# Tuning a minibinder against a fungal thiamine-binding domain protein

The surface this binder covers is made of one helix, a short strand and the loops around them. It belongs to a thiamine-binding protein domain-containing protein from Glomeromycetes, and the binder is a helical miniprotein of 65 residues. Every structure and binding outcome described here is a computational prediction, not a measurement.

Target sequence: MSGTTQNCHVLADFSIIPMGAGTNTTKYIVECQKVLLDSGLNFNLHANGTNLEGNYDQVMCAVRKCIDKMHEMGAPRCDTNIRLNTRTDKSVTMQDSIRVVTDKIAAETNANV

Starting binder: SMQQEEEQSVAKAVRRARAEGMSEEDIARLAQFIREAFPQWSHRPARILRQIAELIYQAALEAVD

Backbone model:
Amino acid sequence: MSGTTQNCHVLADFSIIPMGAGTNTTKYIVECQKVLLDSGLNFNLHANGTNLEGNYDQVMCAVRKCIDKMHEMGAPRCDTNIRLNTRTDKSVTMQDSIRVVTDKIAAETNANV
Amino acid sequence: SMQQEEEQSVAKAVRRARAEGMSEEDIARLAQFIREAFPQWSHRPARILRQIAELIYQAALEAVD
């Protein structure tokens, strides 16, 4: 056991740019999604990257495996950006964040019943 | 083989997508094939399987034939 962040729920947004491997990057993204499928973690591909959630070790391991996959496919260099949201006071998922906003909108429409 | 037959089915769907645009039916069919052909992923949410199916079609559309 390393520390308390190892057990906290992490919401990540990451992108990996394979460099030096040509211009068709979609095949690299497909292979990364296979890695994410194998991880069992919840993820969502969006226009500028991928949302990924789980505990800290699971999230960071999955990102590393995606980088490994891109190198295995022939990219000699990868530029990776990772944004992490961590908290220790409660658990947050992508769905929980959406529900909090929709619940607040509903409460304001209902005039605070 | 089943893999080879599905690759030919994807090729037909790619030709259709170039002519008519990518269809939700073709995406759903490939997503279902992935669920059935890969037991280790069979429990993954439909949203995720549809997303990788769509990306597989997009990758195939970008390939030069």
């Amino acid at each position: 056991m390393s520390g308390t962040t190892q057990n906290c729920h992490v919401l990540a947004d990451f992108s990996i740019i394979p460099m030096g491997a040509g211009t068709n990057t979609t095949k690299y993204i497909v292979e990364c999604q296979k890695v994410l499928l194998d991880s069992g973690l919840n993820f969502n591909l969006h226009a500028n990257g991928t949302n990924l959630e789980g505990n800290y070790d699971q999230v960071m391991c999955a990102v590393r495996k995606c980088i490994d996959k891109m190198h295995e496919m022939g990219a000699p260099r990868c530029d990776t950006n990772i944004r992490l949201n961590t908290r220790t006071d409660k658990s947050v998922t992508m769905q929980d964040s959406i529900r909090v906003v929709t619940d607040k909108i509903a409460a304001e429409t209902n005039a605070n019943v | 083989s089943m893999q080879q037959e599905e690759e030919q089915s994807v090729a037909k769907a790619v030709r259709r997508a170039r002519a008519e645009g990518m269809s939700e039916e073709d995406i759903a069919r490939l997503a279902q094939f992935i669920r059935e052909a890969f037991p280790q992923w069979s429990h993954r949410p439909a949203r995720i399987l549809r997303q990788i199916a769509e990306l597989i079609y997009q990758a195939a559309l970008e390939a030069v034939d």

On the target, the helix runs from T25 to S39 and mixes hydrophobic residues (V30, L37) with charged ones (E31, K34, D38). A loop then leads into the strand at F43, N44 and L45. Each round makes one mutation in the best design so far.

Round 1. W41V puts a small branched residue in place of a loop tryptophan that lies against target K34, L37 and D38 and hydrogen bonds to D38. The modelled interaction gets much weaker, and no reliable binding pose emerges. Valine probably covers too little of the helix, and its side chain cannot donate a hydrogen bond.

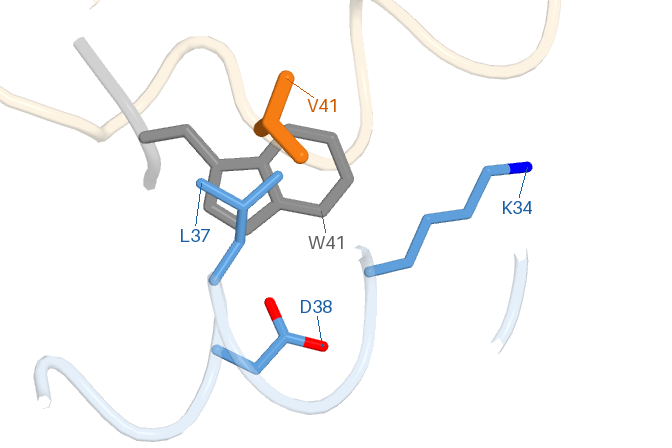
W41V overlaid on the earlier pose, with the old side chain gray, the new one orange, and target K34, L37 and D38 blue. In every panel, a dashed line is a polar contact in that particular model; the text counts only contacts that most of the models share.

Round 2. L49E makes an acid of a leucine in the binder's third helix that only grazes target L37. Predicted binding is sharply reduced. The binder has no dependable placement, perhaps because a charge is costly beside a hydrophobic patch or disturbs the binder's own packing.

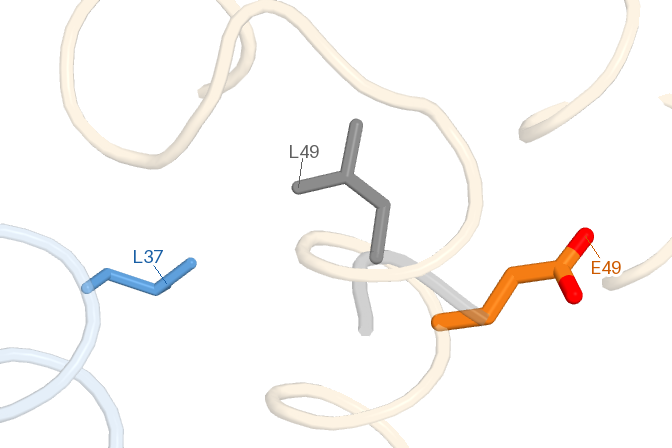
L49E overlaid on the earlier pose, beside target L37.

Round 3. R44V replaces a loop arginine that hydrogen bonds to the target backbone at L36, L37, G40 and L41. This is predicted to be very harmful, leaving the pose uncertain. Arginine suits the exposed carbonyls at the end of a helix, and valine likely forfeits that anchor.

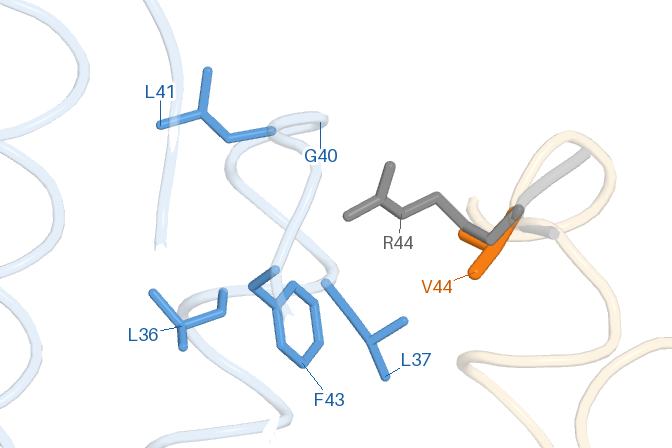
R44V overlaid on the earlier pose, with target L36, L37, G40, L41 and F43.

Round 4. Q58L swaps a third-helix glutamine resting on target T26 for leucine. The modelled interface deteriorates badly, and no trustworthy pose remains. That modest contact does not explain so large an effect.

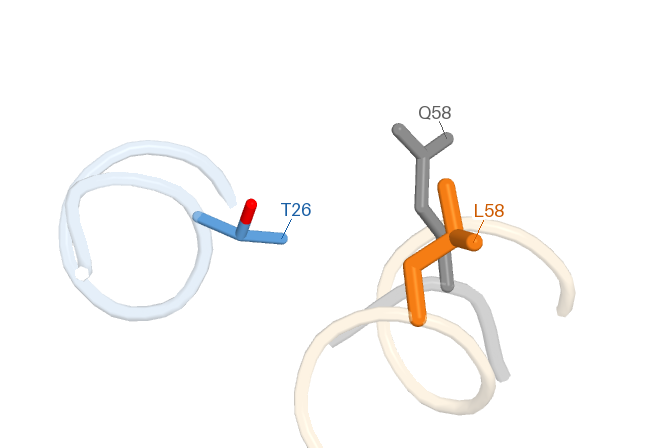
Q58L beside target T26.

Round 5. A37L enlarges an alanine in the binder's second helix that has no consistent contact with the target. It is predicted to diminish binding greatly. The binder finds no convincing position, and the contacts offer no reason why.

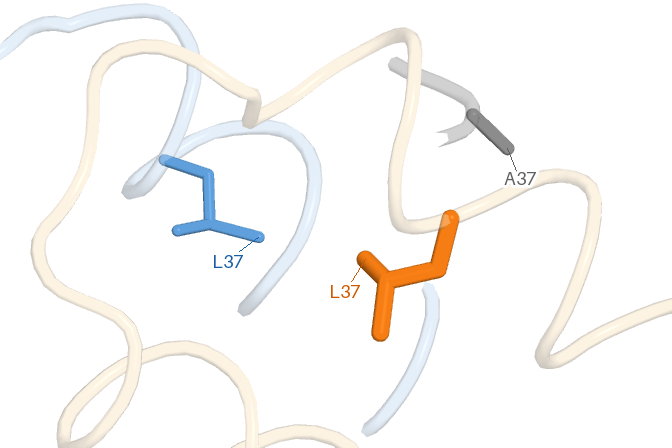
Binder A37L overlaid on the earlier pose, near target L37.

Round 6. L55F puts an aromatic ring where a third-helix leucine nestles among target T26, I29, V30, Q33 and L45. The modelled interaction becomes far weaker, with no settled pose. The space between the target's helix and strand may be too tight for a rigid ring.

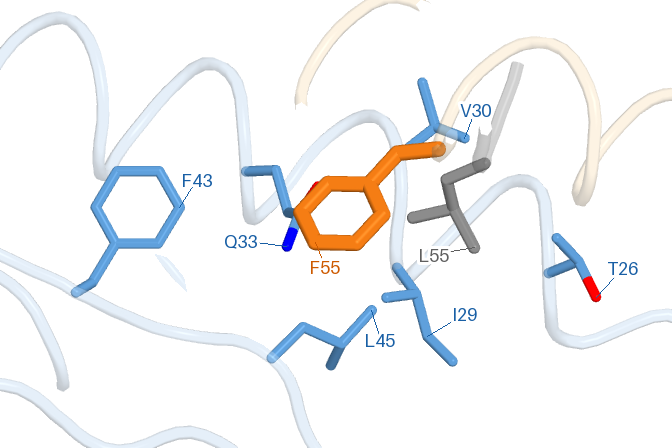
L55F overlaid on the earlier pose, among target T26, I29, V30, Q33, F43 and L45.

Round 7. I52S trades a third-helix isoleucine touching target Q33 and L37 for serine. Predicted binding is greatly reduced, and the binder cannot be placed with confidence. A small polar side chain probably leaves target L37 poorly covered.

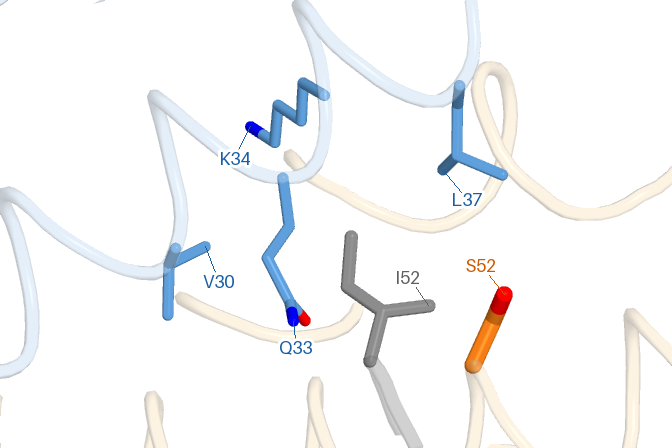
I52S overlaid on the earlier pose, with target V30, Q33, K34 and L37.

Round 8. Q40R gives a positive charge to a second-helix position where glutamine just brushes target D38. The mutation is predicted to boost binding and is carried forward. The arginine forms a salt bridge with D38, the likely source of the gain. Elsewhere, binder F33 settles against target K34 and L37, while binder R44 and R47 give up some hydrogen bonds.

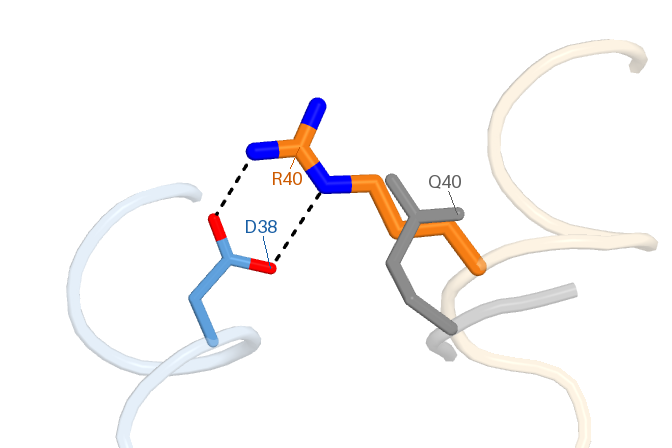
Q40R beside target D38.

Round 9. D65Q neutralizes the side chain of the binder's last residue, which makes no lasting target contact. The modelled interface deteriorates severely, losing any reliable pose. The contacts do not account for this. The modelled complex may simply be fragile, which also argues for caution in reading the earlier losses.

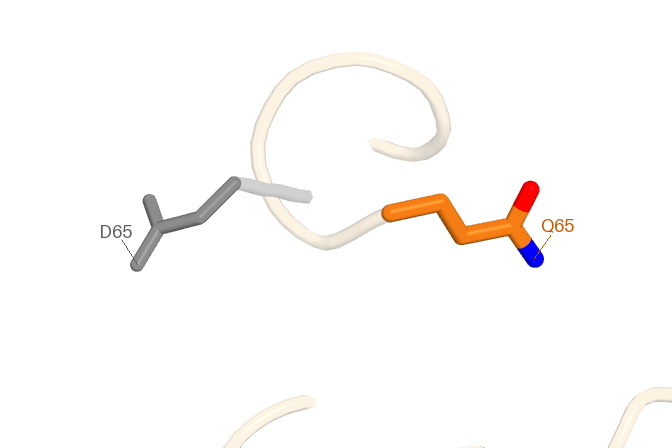
D65Q overlaid on the earlier pose, with no target residue close enough to draw.

Round 10. F33E places glutamate where a second-helix phenylalanine leans on target K34 and L37. The modelled interaction gets much stronger, making this the best design so far. Binder E33 forms a salt bridge with K34, which apparently outweighs having the like-charged target E31 nearby. Farther along, binder E62 gains hydrogen bonds to target N24 and T25, so a small shift in seating may contribute.

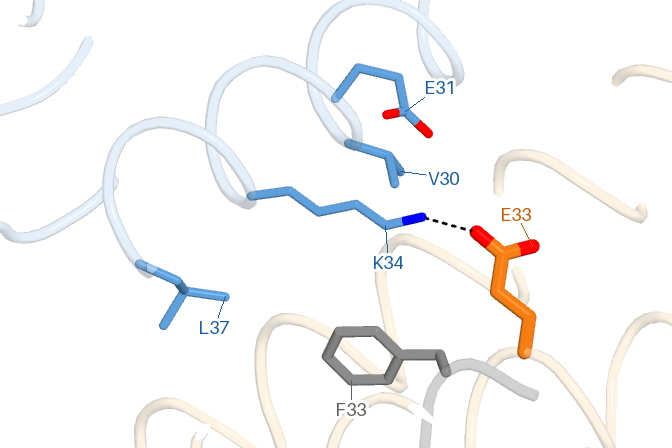
F33E with target V30, E31, K34 and L37.

Round 11. A59N adds a polar amide to a third-helix alanine that sits against target T26 and K27. The change is predicted to be very harmful. Yet the asparagine hydrogen bonds to target N24 and the K27 backbone, and also touches V30. Its bulk may displace the helix, since binder Q51 loses its packing against target L45, and binder I52 leaves target V30.

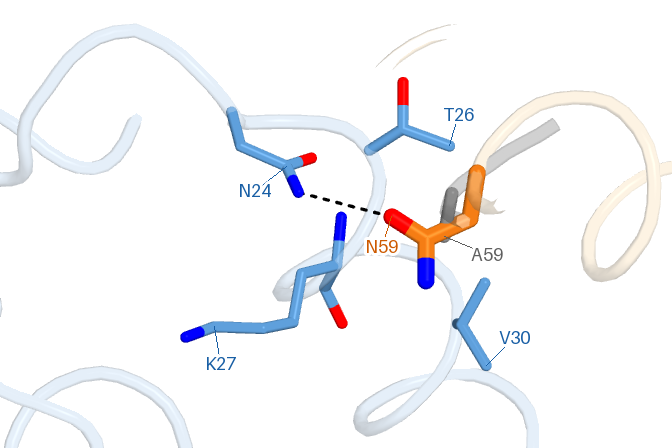
A59N with target N24, T26, K27 and V30.

Round 12. E33P substitutes proline for the glutamate that pairs with target K34 and lies near E31. Predicted binding is much reduced. Proline makes no stable target contact, and although binder E7 now pairs with K34, that evidently does not compensate. Proline may also distort the second helix.

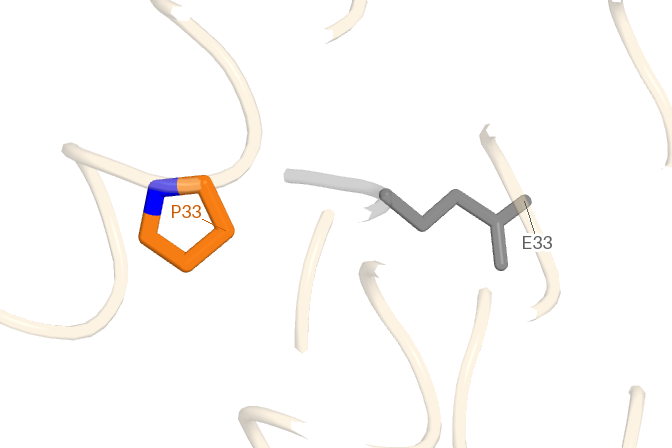
E33P with the old binder overlaid on the new pose and no target residue close enough to draw.

Round 13. A37L is tried again, now alongside binder R40 and E33, with the alanine still making no regular target contact. This time the modelled interface improves, and the leucine is kept. It only skims target L37, but binder L49 and I56 regain contact with target L37 and V30 respectively, and binder Q51 recovers its hydrogen bond to the target L45 backbone. The contrast with round 5 suggests an indirect packing benefit that depends on the surrounding residues.

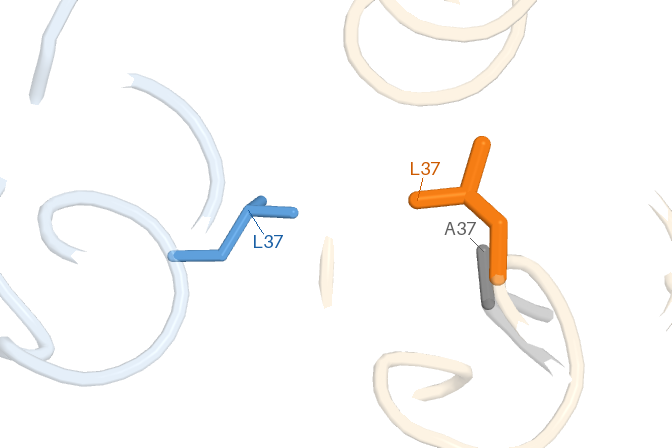
Binder A37L near target L37.

Round 14. W41Y exchanges the tryptophan spanning target K34, L37 and D38 for tyrosine. Predicted binding is essentially unchanged, and tryptophan stays. Tyrosine loses K34 but still covers L37 and D38 and hydrogen bonds to D38. Given the valine result, an aromatic ring with a hydrogen bond donor seems to be what matters.

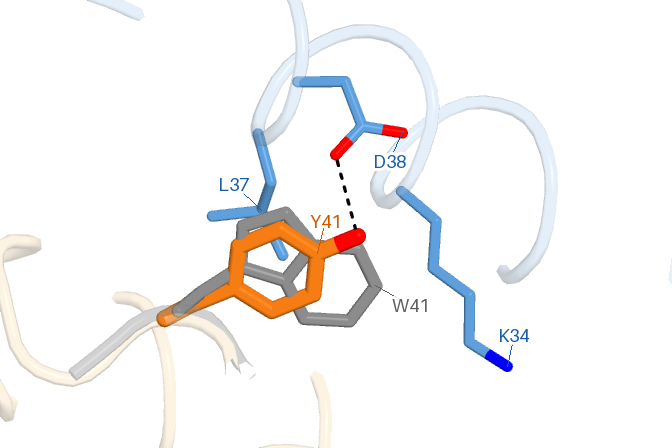
W41Y with target K34, L37 and D38.

Round 15. L37Q turns the binder leucine that lightly touches target L37 into glutamine. It is predicted to diminish binding sharply. The glutamine just reaches target K34, and the other contacts hold, so they explain little. Hydrophobic packing within the binder may be what is lost.

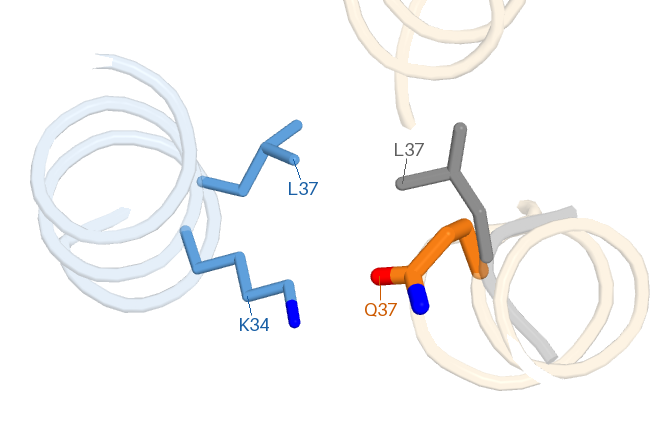
Binder L37Q with target K34 and L37.

Round 16. Q51D puts a shorter, acidic residue in place of the third-helix glutamine that touches target L45 and hydrogen bonds to its backbone. The swap is predicted to be harmless, though it brings no clear gain and is not kept. Aspartate hardly reaches L45, which suggests that this hydrogen bond is dispensable.

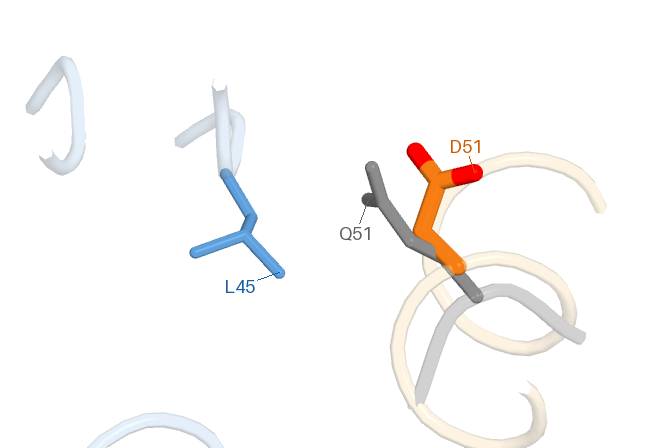
Q51D beside target L45.

Round 17. I48M replaces a third-helix isoleucine resting on target F43 with the longer, more flexible methionine. The modelled interaction stays about as strong, so isoleucine remains. Methionine reaches target L37 and N42 as well as F43, but the cost of ordering its side chain may cancel the benefit.

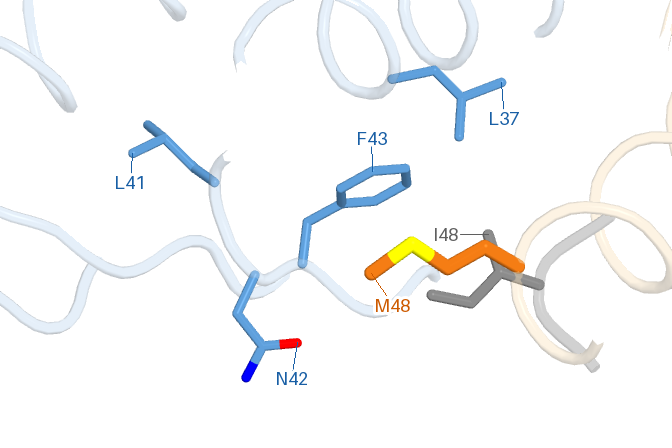
I48M with target L37, L41, N42 and F43.

The best design overall comes from round 13 and carries F33E+A37L+Q40R. Its predicted binding is greatly improved over the start, and its interface is modelled with confidence.

Final binder: SMQQEEEQSVAKAVRRARAEGMSEEDIARLAQEIRELFPRWSHRPARILRQIAELIYQAALEAVD

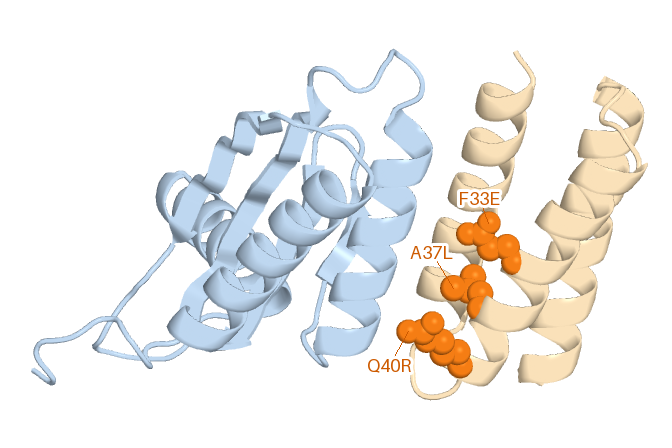
The final complex, with the target pale blue, the binder pale orange and the side chains that differ from the start as orange spheres.

## What this target wants from a binder

The predictions favor complementary charges along the target helix: an acid at binder position 33 for target K34, and arginine at 40 for target D38. Next to these, they favor an aromatic hydrogen bond donor at binder position 41, either tryptophan or tyrosine, and arginine at 44 to hold the target backbone where the helix ends.

They also favor hydrophobic cover for target L37, supplied by binder L49 and I52, and leucine over phenylalanine at 55, facing target L45. Leucine at binder position 37 is predicted to help with both salt bridges present, but to harm the starting design. Binder positions 48 and 51, facing the strand, tolerate methionine and aspartate respectively. Binder R47, I56 and E62 also contact the target, but their importance is untested.

The changes the predictions disfavor are valine at binder position 41 or 44, polar or charged replacements at 37, 49 and 52, proline at 33, and asparagine for the small alanine at 59, despite its extra hydrogen bonds. Q58L and D65Q are also predicted to be harmful, for reasons the contacts do not reveal.